# Binder contacts around a loop tryptophan of *Plasmodium falciparum* MTIP

A tryptophan in a loop marked the binding site on myosin A tail domain interacting protein (MTIP) of *Plasmodium falciparum*. A helical minibinder of 94 residues was edited against this target.

Target sequence: SMESVADIQQLEEKVDESDVRIYFNEKSSGGKISIDNASYNARKLGLAPSSIDEKKIKELYGDNLTYEQYLEYLSICVHDKDNVEELIKMFAHFDNNCTGYLTKSQMKNILTTWGDALTDQEAIDALNAFSSEDNIDYKLFCEDILQ

Starting binder: SEEGEARARRLRAAVESGDLKLDPAVVDRRVRRLLGEDDDDDDDDDEADRFDALGNMLARHADRLLFELRERFRAEHGRPPTKEELYALWAAAR

Predicted starting complex, target first:
């Protein structure tokens, strides 16, 4: 038996199933969808795919996915354990005086160091778009990004 | 790799300048991982691995947010936004 059935049920709780099929039909060719188009659809559905997600599905099924494989990919992209409070705690780790703020320099260093990191310019642009002030309310920043 | 070396240099500089306060042992372990020099056994409580997972979470949601703003602009204007327009949309949405 396959765990994908339970994963597909979790997907149905997050997204409109009719949109899932409609978007597949719009982008499929020969009954299959490319990973790039599957990721485009995932974002249209409000999900958050990553390059790691794309690698996982590519290793399993190659560059083109059947409808069932596409459902499995979308289920991976749900990331239902994502938690803004854990992200806030990461930034809070560096807020030594517990002020609720970090400077743009501190924020840039965090954003460019860990995980699938932003480039320096992407981090600068995002922080400047978020606020004109040097001190950044990182709780609001995290809430803004995740919502 | 070149990316790993650049990230290691930025991490060390941020720690030396006082921008980021981290345990020296955590910094040294992260630097070795970024440089590919040593891969100890799976340490479930490695703070650096947790930060990587959280950085991954942030990056994928930032990509989704920017995608949503780009698609909204395209629907309204019939063309993609410039970078400046995109970030102005983010600022205005708040």
């Amino acid at each position: 038996s396959m765990e994908s059935v339970a994963d597909i049920q979790q997907l149905e709780e997050k997204v409109d199933e009719s949109d899932v099929r409609i978007y597949f039909n719009e982008k499929s060719s020969g009954g299959k969808i490319s990973i790039d188009n599957a990721s485009y659809n995932a974002r249209k559905l409000g999900l958050a795919p990553s390059s790691i997600d794309e690698k996982k599905i590519k290793e399993l099924y190659g560059d083109n996915l059947t409808y069932e494989q596409y459902l499995e990919y979308l289920s991976i992209c749900v990331h239902d354990k994502d938690n803004v409070e854990e992200l806030i705690k990461m930034f809070a780790h560096f807020d030594n005086n517990c002020t609720g703020y970090l400077t743009k320099s501190q924020m840039k260093n965090i954003l460019t160091t860990w995980g699938d990191a932003l480039t320096d310019q992407e981090a600068i642009d995002a922080l400047n778009a978020f606020s004109s002030e040097d001190n950044i309310d990182y709780k609001l920043f995290c809430e803004d990004i995740l919502q | 790799s070149e990316e790993g070396e650049a990230r290691a240099r930025r991490l060390r500089a941020a720690v030396e300048s006082g921008d980021l306060k981290l345990d020296p042992a955590v910094v040294d372990r992260r630097v070795r991982r970024l440089l590919g020099e040593d891969d100890d056994d799976d340490d479930d409580d490695d703070e650096a691995d947790r930060f990587d997972a959280l950085g991954n979470m942030l990056a994928r949601h930032a990509d989704r947010l920017l995608f949503e703003l780009r698609e909204r602009f395209r629907a309204e204007h019939g063309r993609p936004p410039t970078k400046e327009e995109l970030y102005a949309l983010w600022a205005a949405a708040r």

All structures and outcomes were a model's predictions, not laboratory measurements. Each round made replacements in the template, the best binder so far, and was compared with it.

## The binder's first loop and third helix

Round 1 combined Leu20Glu and Leu65Ala. Loop residue Leu20 had rested against the target's Phe94, Asn109 and Ile110, while Leu65, in helix 3, only grazed the target's Asp144 and Ile145. Predicted affinity was lower, and the pair was dropped. Glu20 hardly reached the target, and the binder's Asp19 lost hydrogen bonds. A charge probably suited this partly nonpolar patch poorly, although the replacements were not separated.

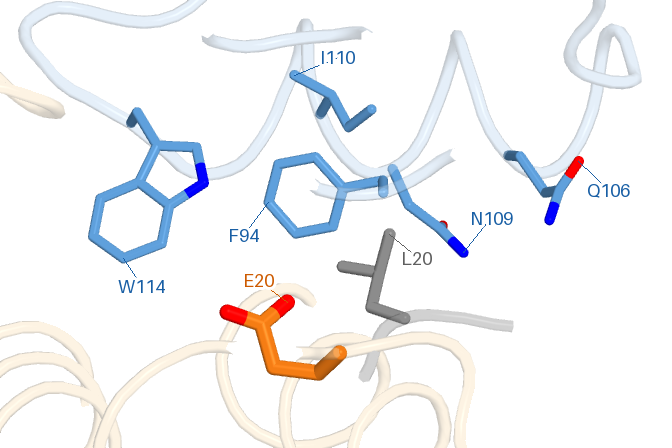
Leu20Glu beside the target's Phe94, Asn109 and Ile110, with the old side chain gray, the new one orange and target residues blue. These views use one predicted model apiece and draw its polar contacts as dashes; a bond that most other predictions lack is treated as absent in the text.

Round 2 paired Met57Ile with Glu71Val in helix 3. The methionine had touched the target's Asp82, and the glutamate had hydrogen-bonded to its Tyr40. Predicted affinity was about the same, so the template stayed. Ile57 kept its contact and Val71 made no lasting one, suggesting that the Tyr40 bond was dispensable.

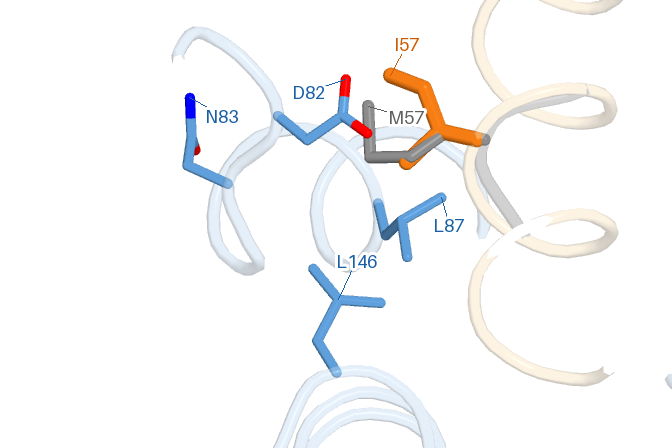
Met57Ile near the target's Asp82 and Leu87.

In round 3, Leu22Glu replaced a loop residue lying against the target's Phe94. Predicted affinity was higher, and this became the template. Glu22 hydrogen-bonded to the target's His93, apparently a more useful contact than the nonpolar one it gave up.

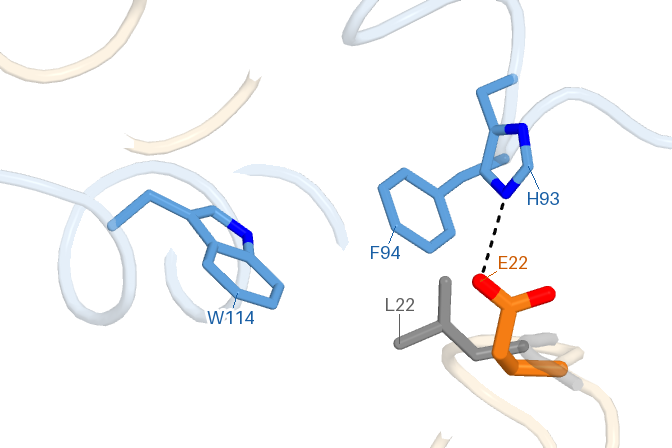
Leu22Glu with the target's His93 and Phe94.

## The binder's third and fourth helices

Round 4 introduced His61Phe and Lys83Thr. His61, in helix 3, had hydrogen-bonded to the target's Asp82 and touched its Ile145 and Leu146; Lys83, in helix 4, had formed a salt bridge with its Asp125. The pair gave lower predicted affinity and was discarded. Phe61 lay against the target's Asp82, Leu87 and Leu146, and Thr83 against its Glu122. Either lost polar interaction could have been responsible.

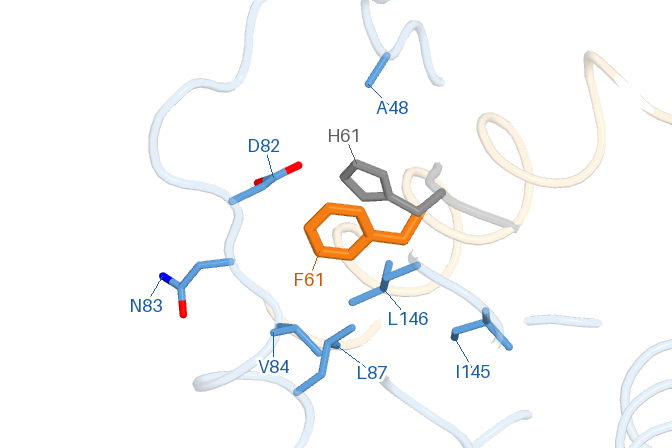
His61Phe among the target's Asp82, Leu87, Ile145 and Leu146.

Round 5 made Phe51Leu and Leu65Phe in helix 3. Phe51 had contacted the target's Met90, His93, Phe94 and Trp114, whereas Leu65 only brushed its Asp144 and Gln147. Predicted affinity came out higher, and both were carried forward. Leu51 kept its partners except Phe94, and Phe65 settled against the target's Asp144, Ile145 and Gln147. The larger ring may have filled spare room, but neither replacement could be credited alone.

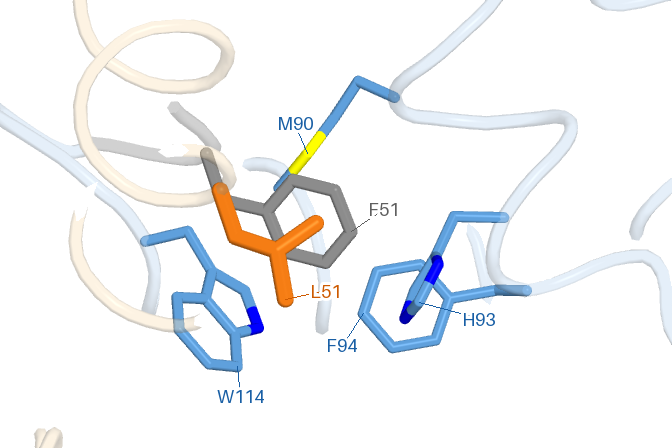
Phe51Leu facing the target's Met90, His93, Phe94 and Trp114.

Round 6 tested His61Glu, changing the histidine that hydrogen-bonded to the target's Asp82 and touched its Ile145 and Leu146. With lower predicted affinity, it was set aside. Glu61 put a negative charge beside Asp82. Like phenylalanine earlier, it lost the hydrogen bond and the Ile145 contact, suggesting that histidine served both the polar and nonpolar neighbors.

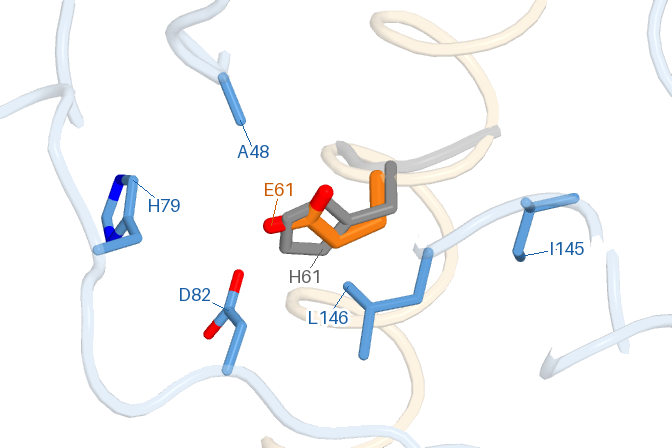
His61Glu near the target's Asp82, Ile145 and Leu146.

## The target's helices around Gln106 and Met90

In round 7, Asp19Gly removed a loop side chain that hydrogen-bonded to the target's Ser105 and Asn109. Predicted affinity was lower, and the aspartate stayed. Gly19 retained only a backbone bond to the target's Gln106, so the loop probably lost an anchor while becoming more flexible.

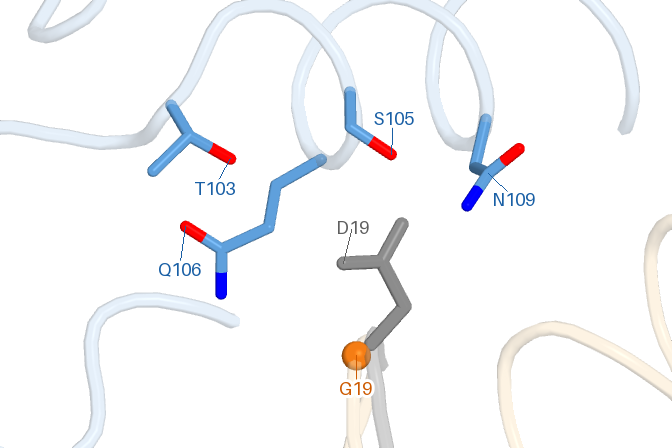
Asp19Gly beside the target's Ser105, Gln106 and Asn109.

Round 8 tried Leu54Phe in helix 3, where the leucine sat against the target's Glu86, Lys89 and Met90. Much lower predicted affinity ruled it out. Phe54 touched the same residues, so its contacts did not explain the drop, though a rigid ring may have fitted less well.

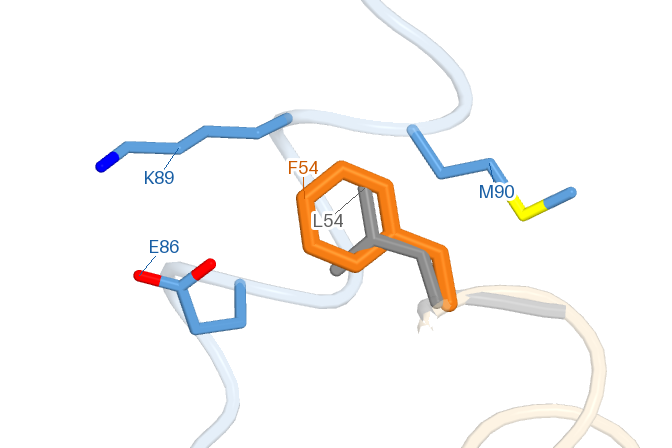
Leu54Phe against the target's Glu86, Lys89 and Met90.

## Around the target's Trp114 and His93

Round 9 reversed a charge in helix 2 with Arg30Glu. The arginine had touched the target's Trp114 and hydrogen-bonded to the backbone of its Thr113 and Gly115. The result was higher predicted affinity and a new template. Glu30 stayed against Trp114, while the binder's Arg33 took over both backbone bonds and its Leu20 reached Trp114. The benefit may have come from this rearrangement.

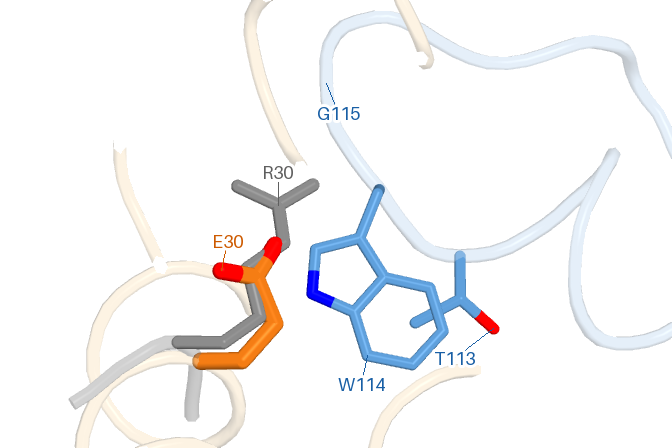
Arg30Glu beside the target's Thr113, Trp114 and Gly115.

In round 10, Glu22Leu restored the original residue in place of the glutamate bonded to the target's His93. Predicted affinity was much lower, and Glu22 was retained. The leucine returned to the target's Phe94, and the binder's Glu47 also stopped leaning on His93. Together with round 3, this supported a polar partner for that histidine.

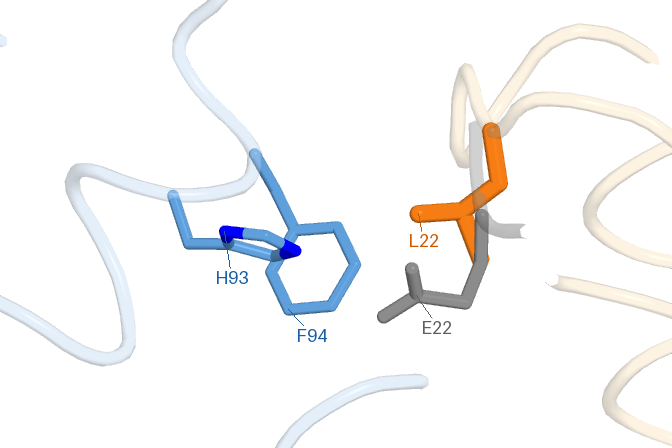
Glu22Leu with the target's His93 and Phe94.

## The target's loops near Ala117, Ser131 and Ala48

Round 11 enlarged a helix 3 residue touching the target's Ala117, through Ala59Phe. The variant had lower predicted affinity and was not kept. Phe59 spread across the target's Asp116, Ala117 and Leu118, but the binder's Ala62 and Leu66 lost contacts, as though the ring had propped the helix away.

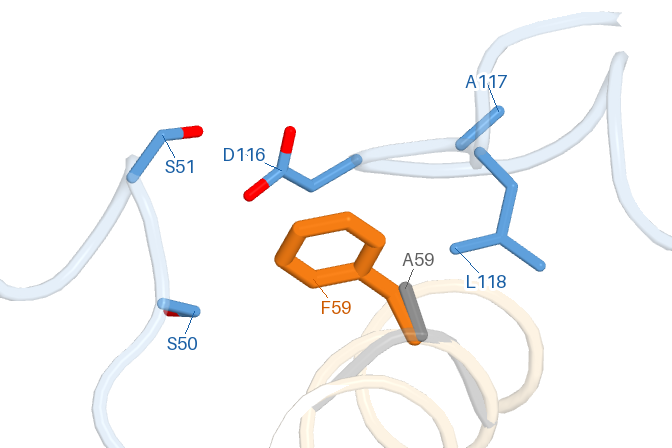
Ala59Phe against the target's Asp116, Ala117 and Leu118.

Round 12 made Tyr87Lys in helix 4, where the ring had rested on the target's Ala129 and Ser131. Predicted affinity barely moved, and the template was unchanged. Lys87 still reached Ala129, so an aromatic ring seemed unnecessary there.

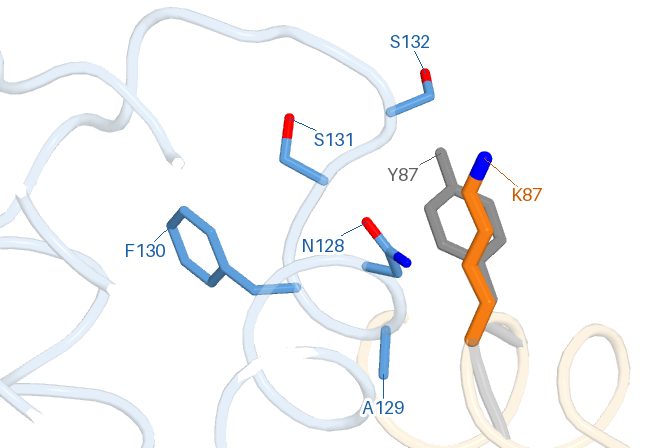
Tyr87Lys near the target's Ala129 and Ser131.

Arg60Asn followed in round 13. This helix 3 arginine had touched the target's Ala48, Ser50 and His79 and formed a salt bridge with its Asp82. Predicted affinity was similar, and the arginine remained. Asn60 touched the target's Ala48, Pro49 and Ser50 and hydrogen-bonded to its Asp116, perhaps offsetting the lost bridge.

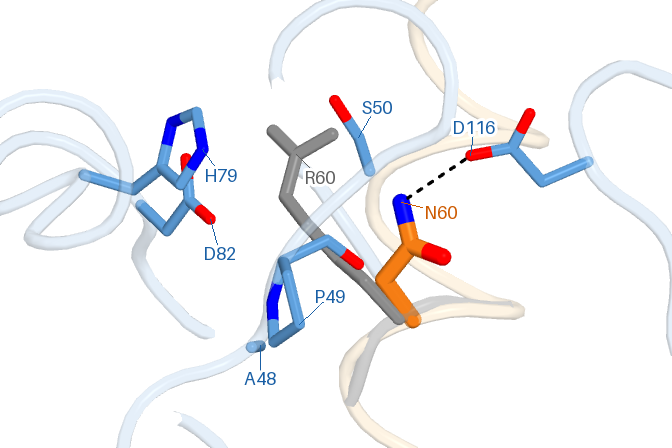
Arg60Asn among the target's Ala48, Ser50, Asp82 and Asp116.

## The target's loop from Thr113 to Asp116

Round 14 examined Leu34Tyr, at a helix 2 position that scarcely met the target's Thr113. Predicted affinity fell much lower, and the replacement was rejected. Tyr34 hydrogen-bonded to the Thr113 backbone, but the binder's Leu11 lost the target's Trp114 and its Asp19 lost the backbone bond to the target's Gln106. The bulkier side chain may have displaced neighboring binder segments.

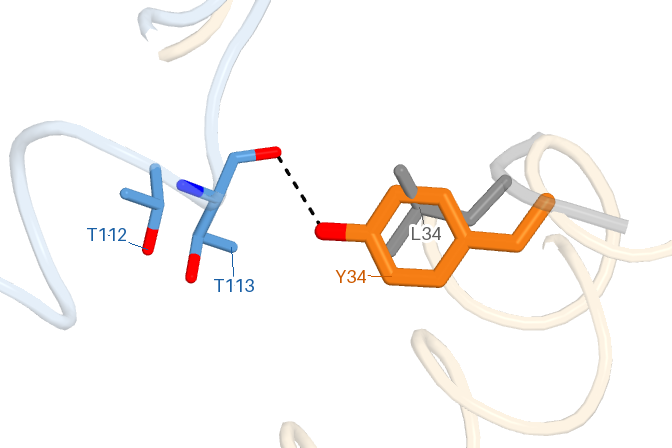
Leu34Tyr beside the target's Thr112 and Thr113.

In round 15, Asn56Asp altered a helix 3 residue that touched the target's Ile52 and hydrogen-bonded to its Asp116 backbone. Lower predicted affinity left the template as it was. Asp56 kept the bond but lost Ile52, and its charge was plausibly unwelcome near the acidic Asp116.

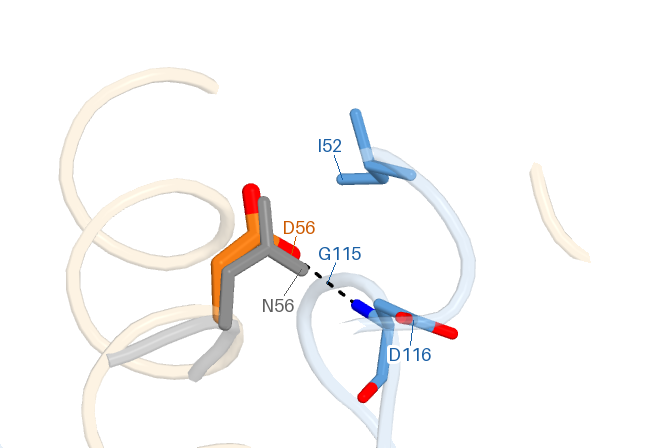
Asn56Asp near the target's Ile52 and Asp116.

Round 16 applied Glu30Met to the glutamate lying against the target's Trp114. Predicted affinity was lower, so Glu30 stayed. Methionine also touched Trp114, but the binder's Leu20 no longer did. That contact had also been absent with arginine at position 30, suggesting that glutamate helped position its neighbors.

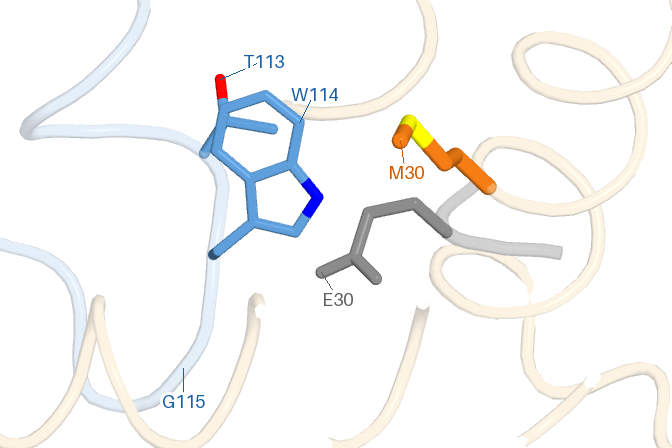
Glu30Met beside the target's Thr113, Trp114 and Gly115.

## What the target favored

The best design was the round 9 template, carrying Leu22Glu, Arg30Glu, Phe51Leu and Leu65Phe. Its predicted affinity was much higher than that of the starting binder, and its interface was modelled with confidence.

Best binder: SEEGEARARRLRAAVESGDLKEDPAVVDREVRRLLGEDDDDDDDDDEADRLDALGNMLARHADRFLFELRERFRAEHGRPPTKEELYALWAAAR

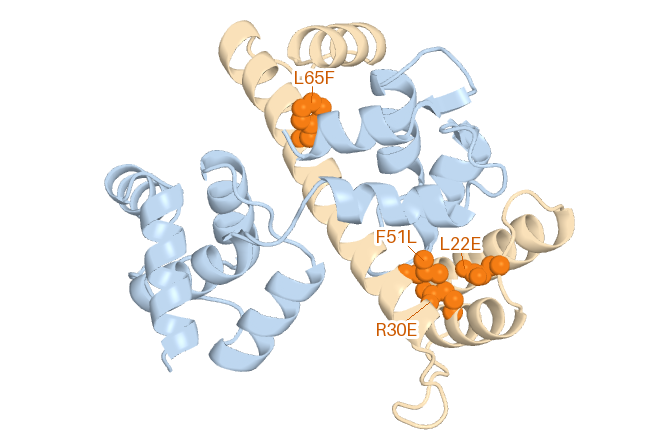
The final complex, with the target pale blue, the binder pale orange and side chains differing from the start as orange spheres.

The predictions favored nonpolar binder side chains around the target's Met90, Phe94 and Trp114, supplied by Leu20, Leu51 and Leu54, and possibly a ring at binder position 65 against the target's Ile145. Leucines 20 and 51 and that ring were tested only in paired replacements. The binder's Leu58 and Trp90 also packed extensively but were never varied.

Among polar groups, the predictions favored the binder's Asp19 for the target's Ser105 and Asn109, Glu22 for its His93, Glu30 beside its Trp114, and a hydrogen-bonding His61 for its Asp82. Binder positions 57, 60, 71 and 87 tolerated the replacements tried. The predictions disfavored acidic side chains at binder positions 56 and 61, near target aspartates, and aromatic bulk at 34, 54 and 59, even where it added contacts.